Side-chain substitutions in a helical minibinder against an ArsR-type protein

The starting design is a 73-residue minibinder that lays two helices against a largely helical target, a bacterial HTH arsR-type domain-containing protein. Neither the structures nor the binding outcomes here come from experiment; all are predictions.

Target sequence: MQDLKTVIKILKAISDEGRLRIISLLISKKDLCVCEIRDLIGLSQSTISSHLKKLENSGLVNFNKDGKWINYNLDPNLDPGTKKLLKNIISIIKDDPRIRDDLARLVNVNREDICNRQ

Starting binder sequence: DDDFLDDDDDDGEDDDINRAAAIAFLLFMALNKARKRARRSKDREEREEVEEIIEEAEEYAARILLEAMERAQ

On the binder's first helix, D14 forms a salt bridge with target K84, and N18 hydrogen-bonds to target N88. Further along, F25 rests against the target's L20, I89 and I93, F28 against its L11 and K12, and M29 against its S15 and D16. The second helix covers the target's N-terminal region, with binder A62 against V7 and I8, L65 against L85, and L66 against Q2, D3, L4 and V7.

All substitutions are in the binder, and the partners named for them belong to the target. Each variant is compared with the baseline, the best design up to that point, which is initially the starting design.

The F25R+E59K variant, built from the baseline, is predicted to be by far the weaker binder. Arginine at 25 keeps the phenylalanine's contact with L20 but loses I89 and I93, while lysine at 59 lies against I8 instead of L4. Placing a charge in a hydrophobic patch is a plausible cost, although the charge reversal at 59 may also contribute.

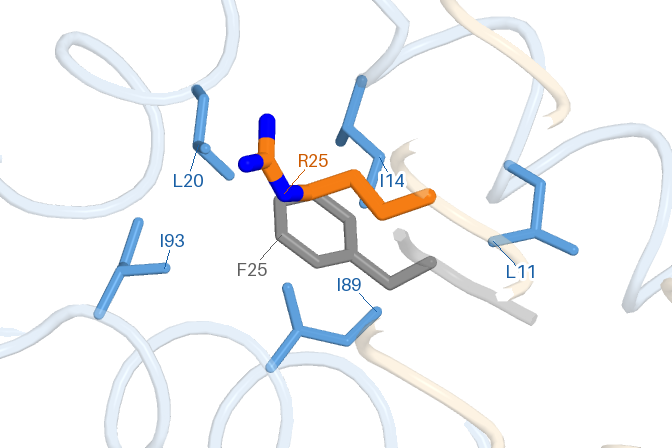
F25R with target L11, I14, L20, I89 and I93; in close-ups, the old side chain is gray, the new one orange and target residues blue. These views use one predicted model apiece and draw its polar contacts as dashes; the description keeps to bonds found in a majority of the models.

With N18H+E59D, the modelled hold on the target is essentially unchanged. Histidine preserves the hydrogen bond to N88 and also packs against that residue. The shorter aspartate at 59 only grazes L4 and I8, where glutamate rested on L4. Either both changes matter little or they offset each other, and the baseline stays.

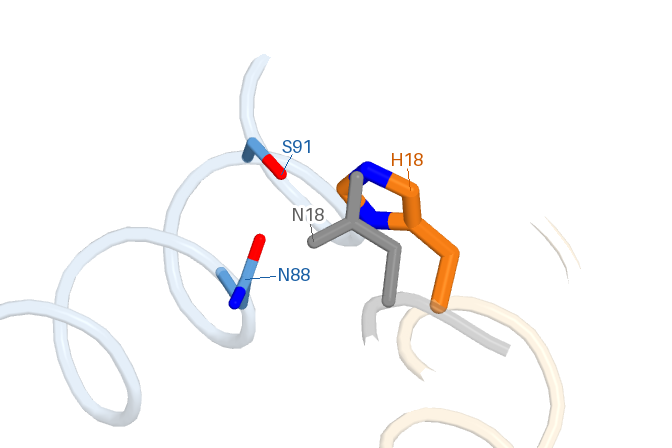
N18H beside target N88 and S91.

The D14E+F25V variant's affinity is estimated to be higher than the baseline's. Glutamate, one methylene longer than aspartate, keeps the K84 salt bridge and adds a hydrogen bond to N88. Valine at 25 gives up L20 and I93, retains I89 and picks up S15. Elsewhere, binder N18 now meets I92 and binder A24 meets L11. Longer reach at 14 and a compact hydrophobic group at 25 may both help the helix settle. This variant becomes the baseline, carrying both substitutions forward.

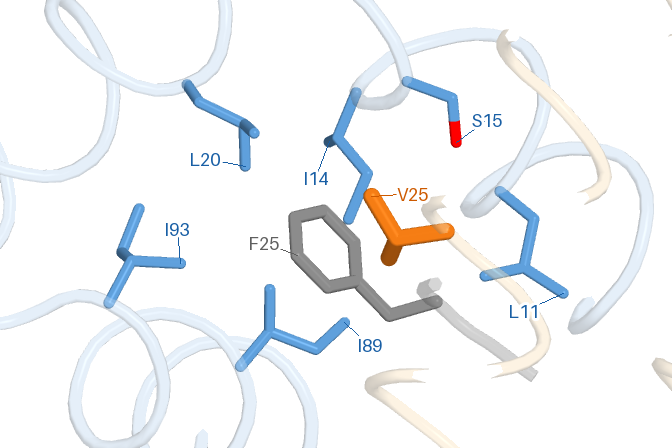
F25V among target L11, S15, L20, I89 and I93.

For A24G+L66I, the predicted affinity declines sharply. Glycine lacks the methyl group that lay against L11, and it also tends to destabilize helices. Isoleucine at 66, which branches closer to the backbone than leucine, retains L4 and V7 but misses Q2 and D3. Binder F28 gains a contact with I8, which apparently does not make up for the thinner packing at both sites.

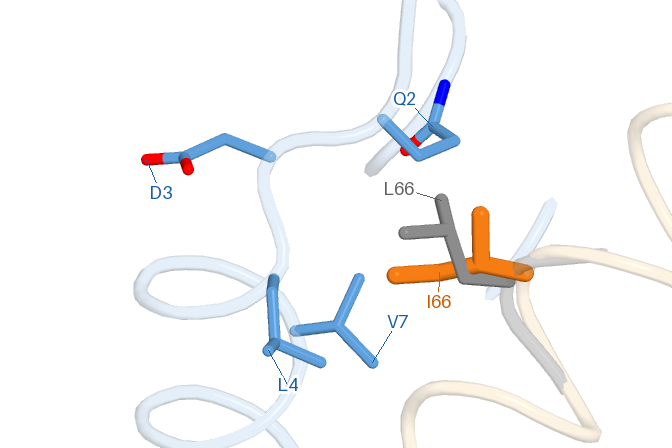
L66I beside target Q2, D3, L4 and V7.

With E14D+M29K in place, the binder is expected to underperform the baseline. Aspartate at 14 now finds no lasting partner, losing both K84 and N88. Methionine at 29 spans S15, D16 and L20 in the baseline, whereas lysine keeps only S15 and forms no salt bridge with the nearby D16. Either loss could explain the decline.

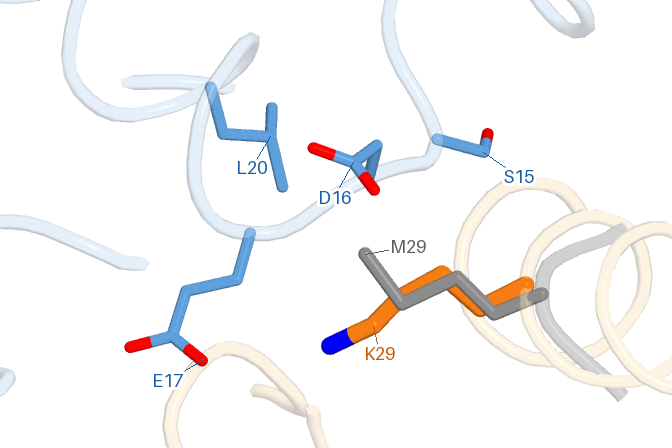
M29K near target S15, D16, E17 and L20.

In the model, L65F+L66F lowers affinity greatly. The baseline's L65 touches V7, L11 and L85, and phenylalanine there loses L11; at 66, it loses Q2. Both side chains remain hydrophobic and grow larger, yet each reaches fewer partners, which suggests that flat, rigid rings fit this surface less well than leucines.

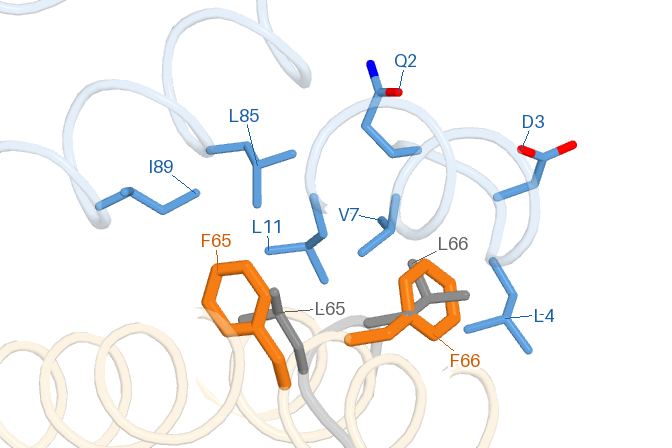
L65F and L66F with target Q2, L4, V7, L11 and L85.

Made from the same baseline, E14K+R35E is predicted to be the weaker binder. Lysine at 14 has the same charge as K84 and keeps neither the salt bridge nor the hydrogen bond to N88. Glutamate at 35 removes a positive charge from the neighborhood of K12, but hardly reaches that residue. Any relief of repulsion there seems too small to offset the loss at 14.

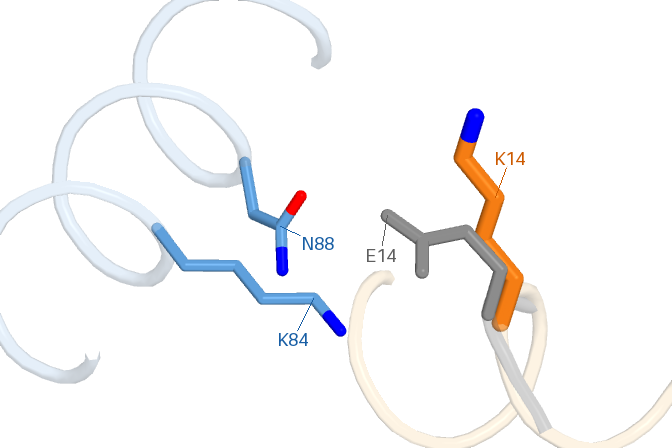
E14K near target K84 and N88.

With R63L+Q73D, the binder's computed grip loosens. Arginine and leucine at 63 both merely brush L4, and the terminal residue 73 has no persistent partner in either form. Binder V25 loses its contact with S15, but the contacts at the substituted positions do not explain the result.

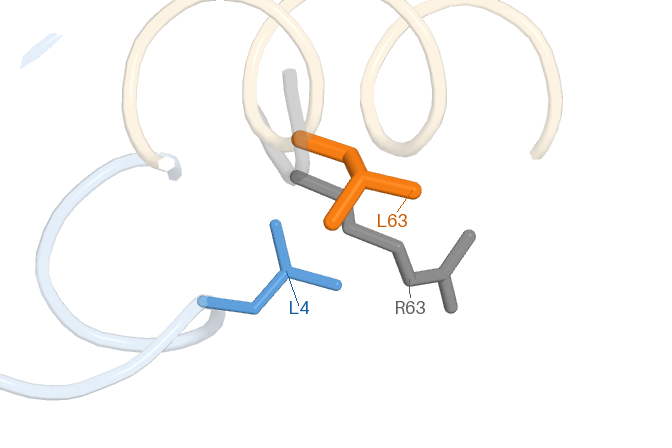
R63L beside target L4.

The affinity of N18R+V25L is estimated to be close to the baseline's. Arginine at 18 skims N88, S91 and I92, where asparagine sat against I92. Leucine at 25 exchanges S15 for L20 while keeping I89. Position 25 thus appears to accept more than one aliphatic side chain, though opposing effects could be hidden in the pair. Neither substitution is kept.

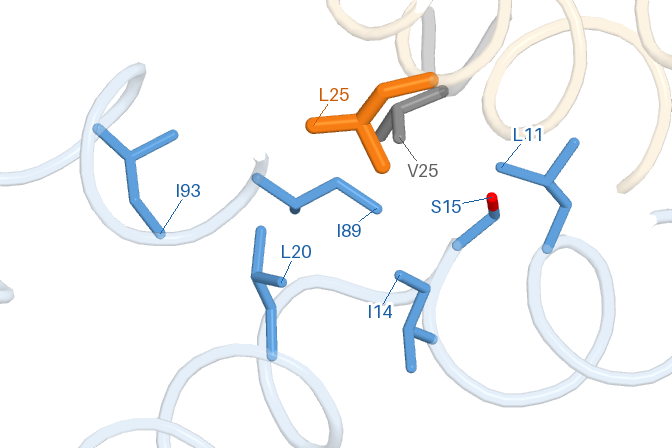
V25L among target S15, L20 and I89.

For A21Q+R63T, the computed affinity falls steeply. The variant cannot be placed on the target with confidence, so its contacts are unknown. In the baseline, A21 lightly touches I89 and I92, and R63 lightly touches L4. Glutamine may be too large and polar for the space at 21, and threonine is a poorer helix former than arginine, but both explanations are tentative.

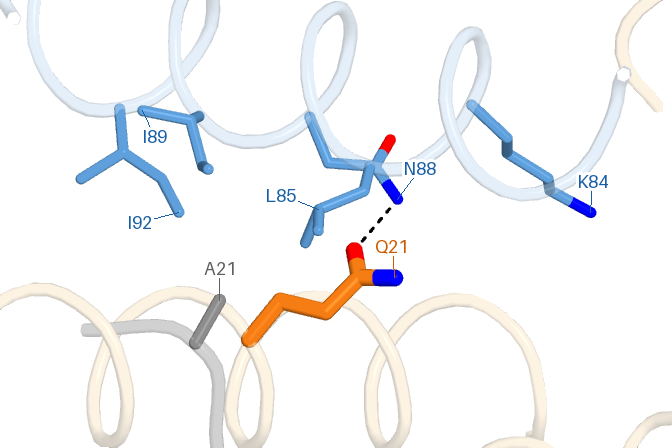
A21Q with target L85, N88, I89 and I92.

With M29Y+E70N in place, the binder is predicted to fall far short of the baseline. Tyrosine retains only D16 of methionine's three partners, and binder V25 also slips off S15. Asparagine at 70 loses the glutamate's faint contacts with M1 and Q2. Like lysine before it, tyrosine misses L20, suggesting that methionine's flexible, nonpolar chain suits this site.

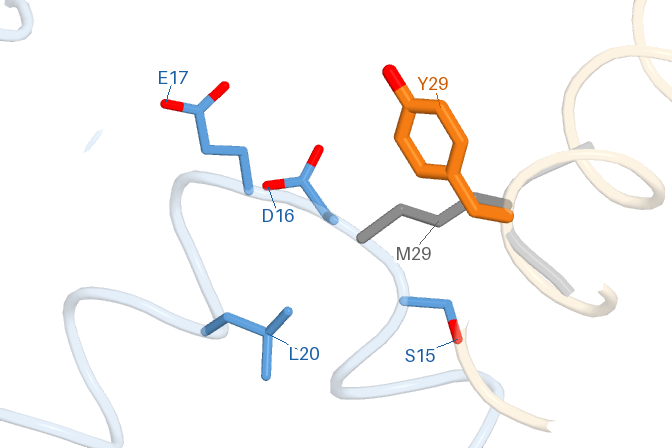
M29Y near target S15, D16, E17 and L20.

According to the model, E14W+N18Y reduces affinity severely. Tyrosine at 18 hydrogen-bonds to N88 and lies against both N88 and I92, so it appears well accommodated. Tryptophan at 14, however, makes no stable contact. The loss of glutamate's links to K84 and N88 is the likelier cause, as it recurs in the other variants that replace E14.

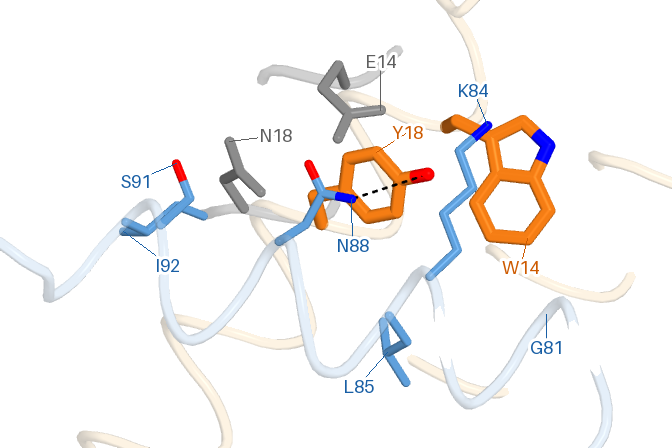
E14W and N18Y with target K84, N88, S91 and I92.

The L65A+L66M variant is computed to bind much more weakly than the baseline. Alanine at 65 is too short to maintain contact with V7, L11 or L85, and probably leaves a gap between hydrophobic surfaces. Methionine at 66 keeps D3, L4 and V7 but, like isoleucine and phenylalanine, lets go of Q2.

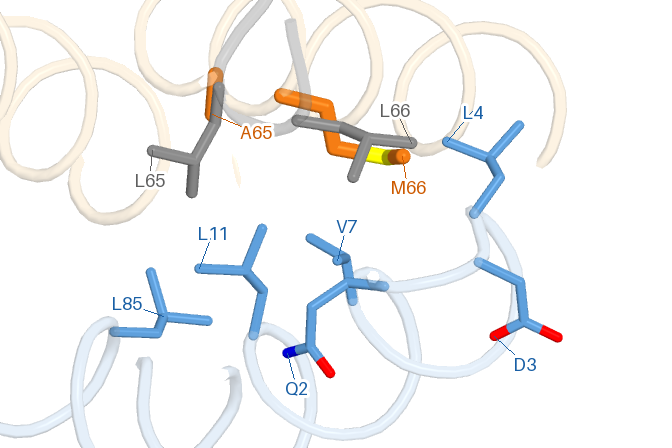
L65A and L66M with target Q2, L4, V7, L11 and L85.

With L66T+M69Q, the predicted hold slackens greatly. No reliable bound arrangement emerges, so only the original contacts can be described: L66 covers Q2, D3, L4 and V7, and M69 bridges Q2 and L85. Making both residues polar presumably deprives this end of the second helix of much of its hydrophobic face.

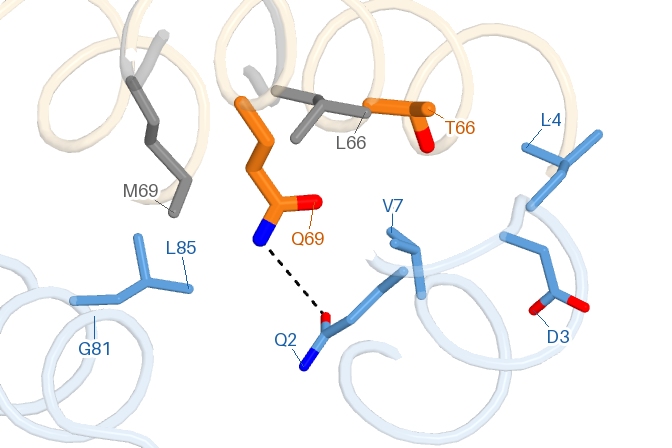
L66T and M69Q with target Q2, L4, V7 and L85.

The A62F+Q73K variant's affinity is estimated to be far below the baseline's. Its position on the target is uncertain. In the baseline, the methyl group of A62 sits directly against V7 and I8, while Q73 has no steady partner. A phenyl ring at 62 would probably crowd the two helices apart, making it the more likely culprit.

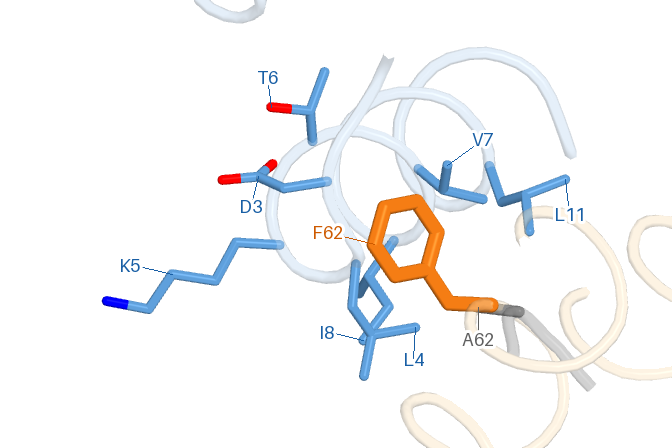
A62F, with the variant laid onto the earlier design's pose, near target L4, V7, I8 and L11.

For E59D+R63P, the modelled affinity drops markedly. Again, the model finds no dependable way to seat the binder. The baseline's E59 lies against L4 and I8, and R63 just reaches L4. Because E59D appeared earlier in a variant that held level, suspicion falls on proline, which cannot donate a backbone hydrogen bond and may kink the second helix.

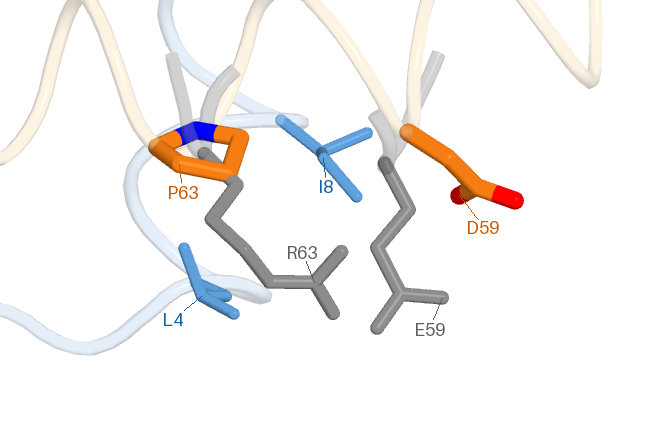
E59D and R63P beside target L4 and I8.

With F28L+E58I in place, the binder is expected to trail the baseline by a wide margin. Leucine at 28 keeps L11 but trades K12 for S15. Isoleucine at 58 packs against I8 and K12 but cannot form glutamate's salt bridge with K12. Binder N18, A24 and V25 each lose a contact, while binder L26 gains I93 and binder K33 approaches the like-charged R98. These scattered changes suggest that the first helix shifts into a poorer fit.

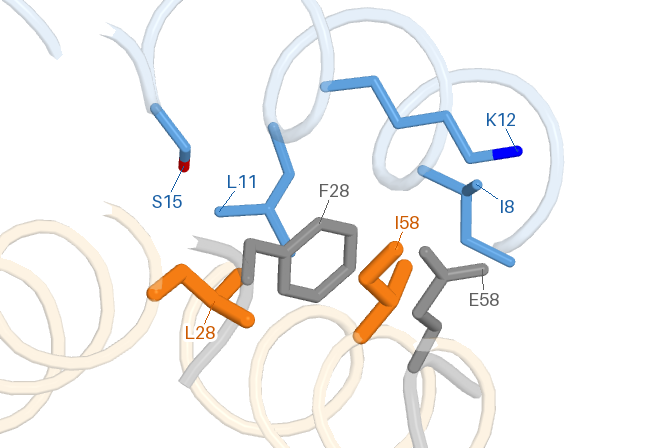
F28L and E58I with target I8, L11, K12 and S15.

The model indicates that A24I+L65A weakens affinity substantially. Isoleucine at 24 keeps L11 and reaches L85, both partners of the original L65, while alanine at 65 has only marginal contact with V7 and L85. Several contacts along the first helix also rearrange. Extra bulk on one helix apparently does not replace the leucine removed from the other.

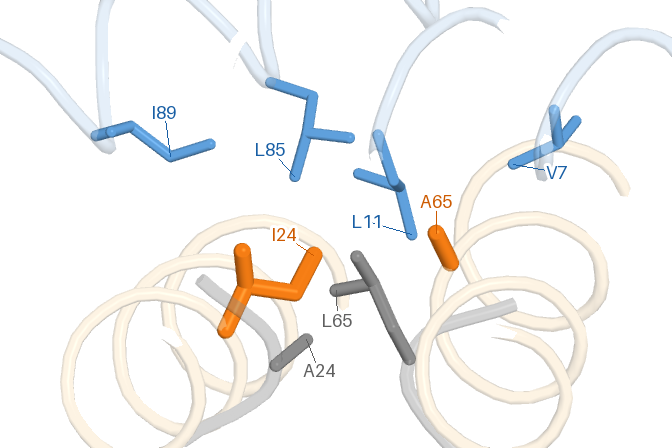
A24I and L65A with target V7, L11, L85 and I89.

The I17L+N18R variant, built from the baseline, is predicted to be the stronger binder. Isoleucine at 17 scarcely met N88, whereas leucine packs against both K84 and N88. Arginine at 18 keeps I92 and both lies along N88 and hydrogen-bonds to it. Binder A72 also gains a backbone hydrogen bond to K84. N18R brought no gain when paired with V25L, so L17 may help directly or by positioning the arginine; neither is tested alone. Both substitutions are kept.

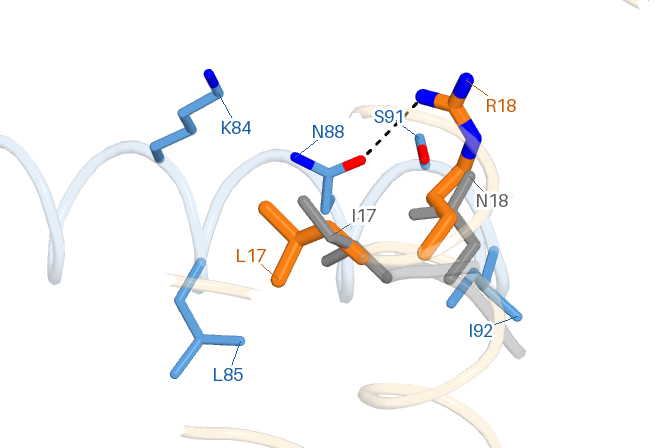
I17L and N18R with target K84, L85, N88, S91 and I92.

This variant, D14E+I17L+N18R+F25V relative to the start, is the best design overall. It is predicted to bind far better than the starting design, and its interface is modelled with confidence.

Final binder sequence: DDDFLDDDDDDGEEDDLRRAAAIAVLLFMALNKARKRARRSKDREEREEVEEIIEEAEEYAARILLEAMERAQ

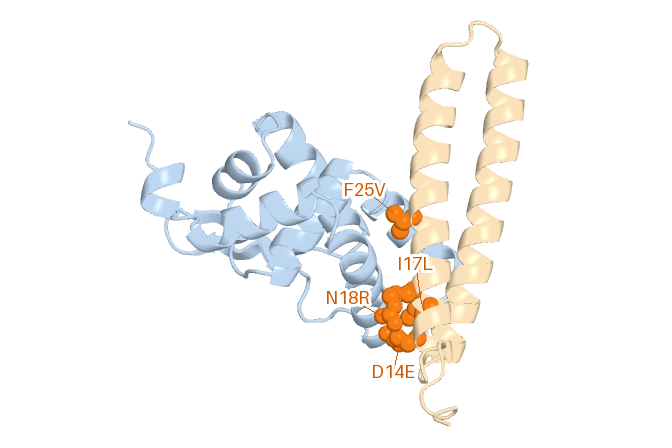
The final complex, with the target pale blue, the binder pale orange and the side chains that differ from the start as orange spheres.

Since the substitutions come in pairs, the preferences of single positions remain inferences. Around target K84 and N88, the predictions favor glutamate at binder position 14, long enough to reach both, with leucine at 17 and a hydrogen-bonding residue such as arginine at 18. Across the target's L11, S15, L20 and I89, they favor a modest aliphatic side chain at binder position 25, phenylalanine at 28 and methionine at 29, with alanines retained at 21 and 24. On the second helix, they favor glutamate at 58 to pair with target K12, alanine at 62 against target V7 and I8, leucines at 65 and 66 over the surface formed by target L4, V7, L11 and L85, and methionine at 69.

The predictions disfavor losing the glutamate at 14, putting charged or polar groups into the hydrophobic contacts, adding bulk where alanine sits close to the target, reshaping the paired leucines, and introducing glycine or proline into the contacting helices. Overall, they favor a closely fitted hydrophobic face whose polar edges engage the target's K12, K84 and N88.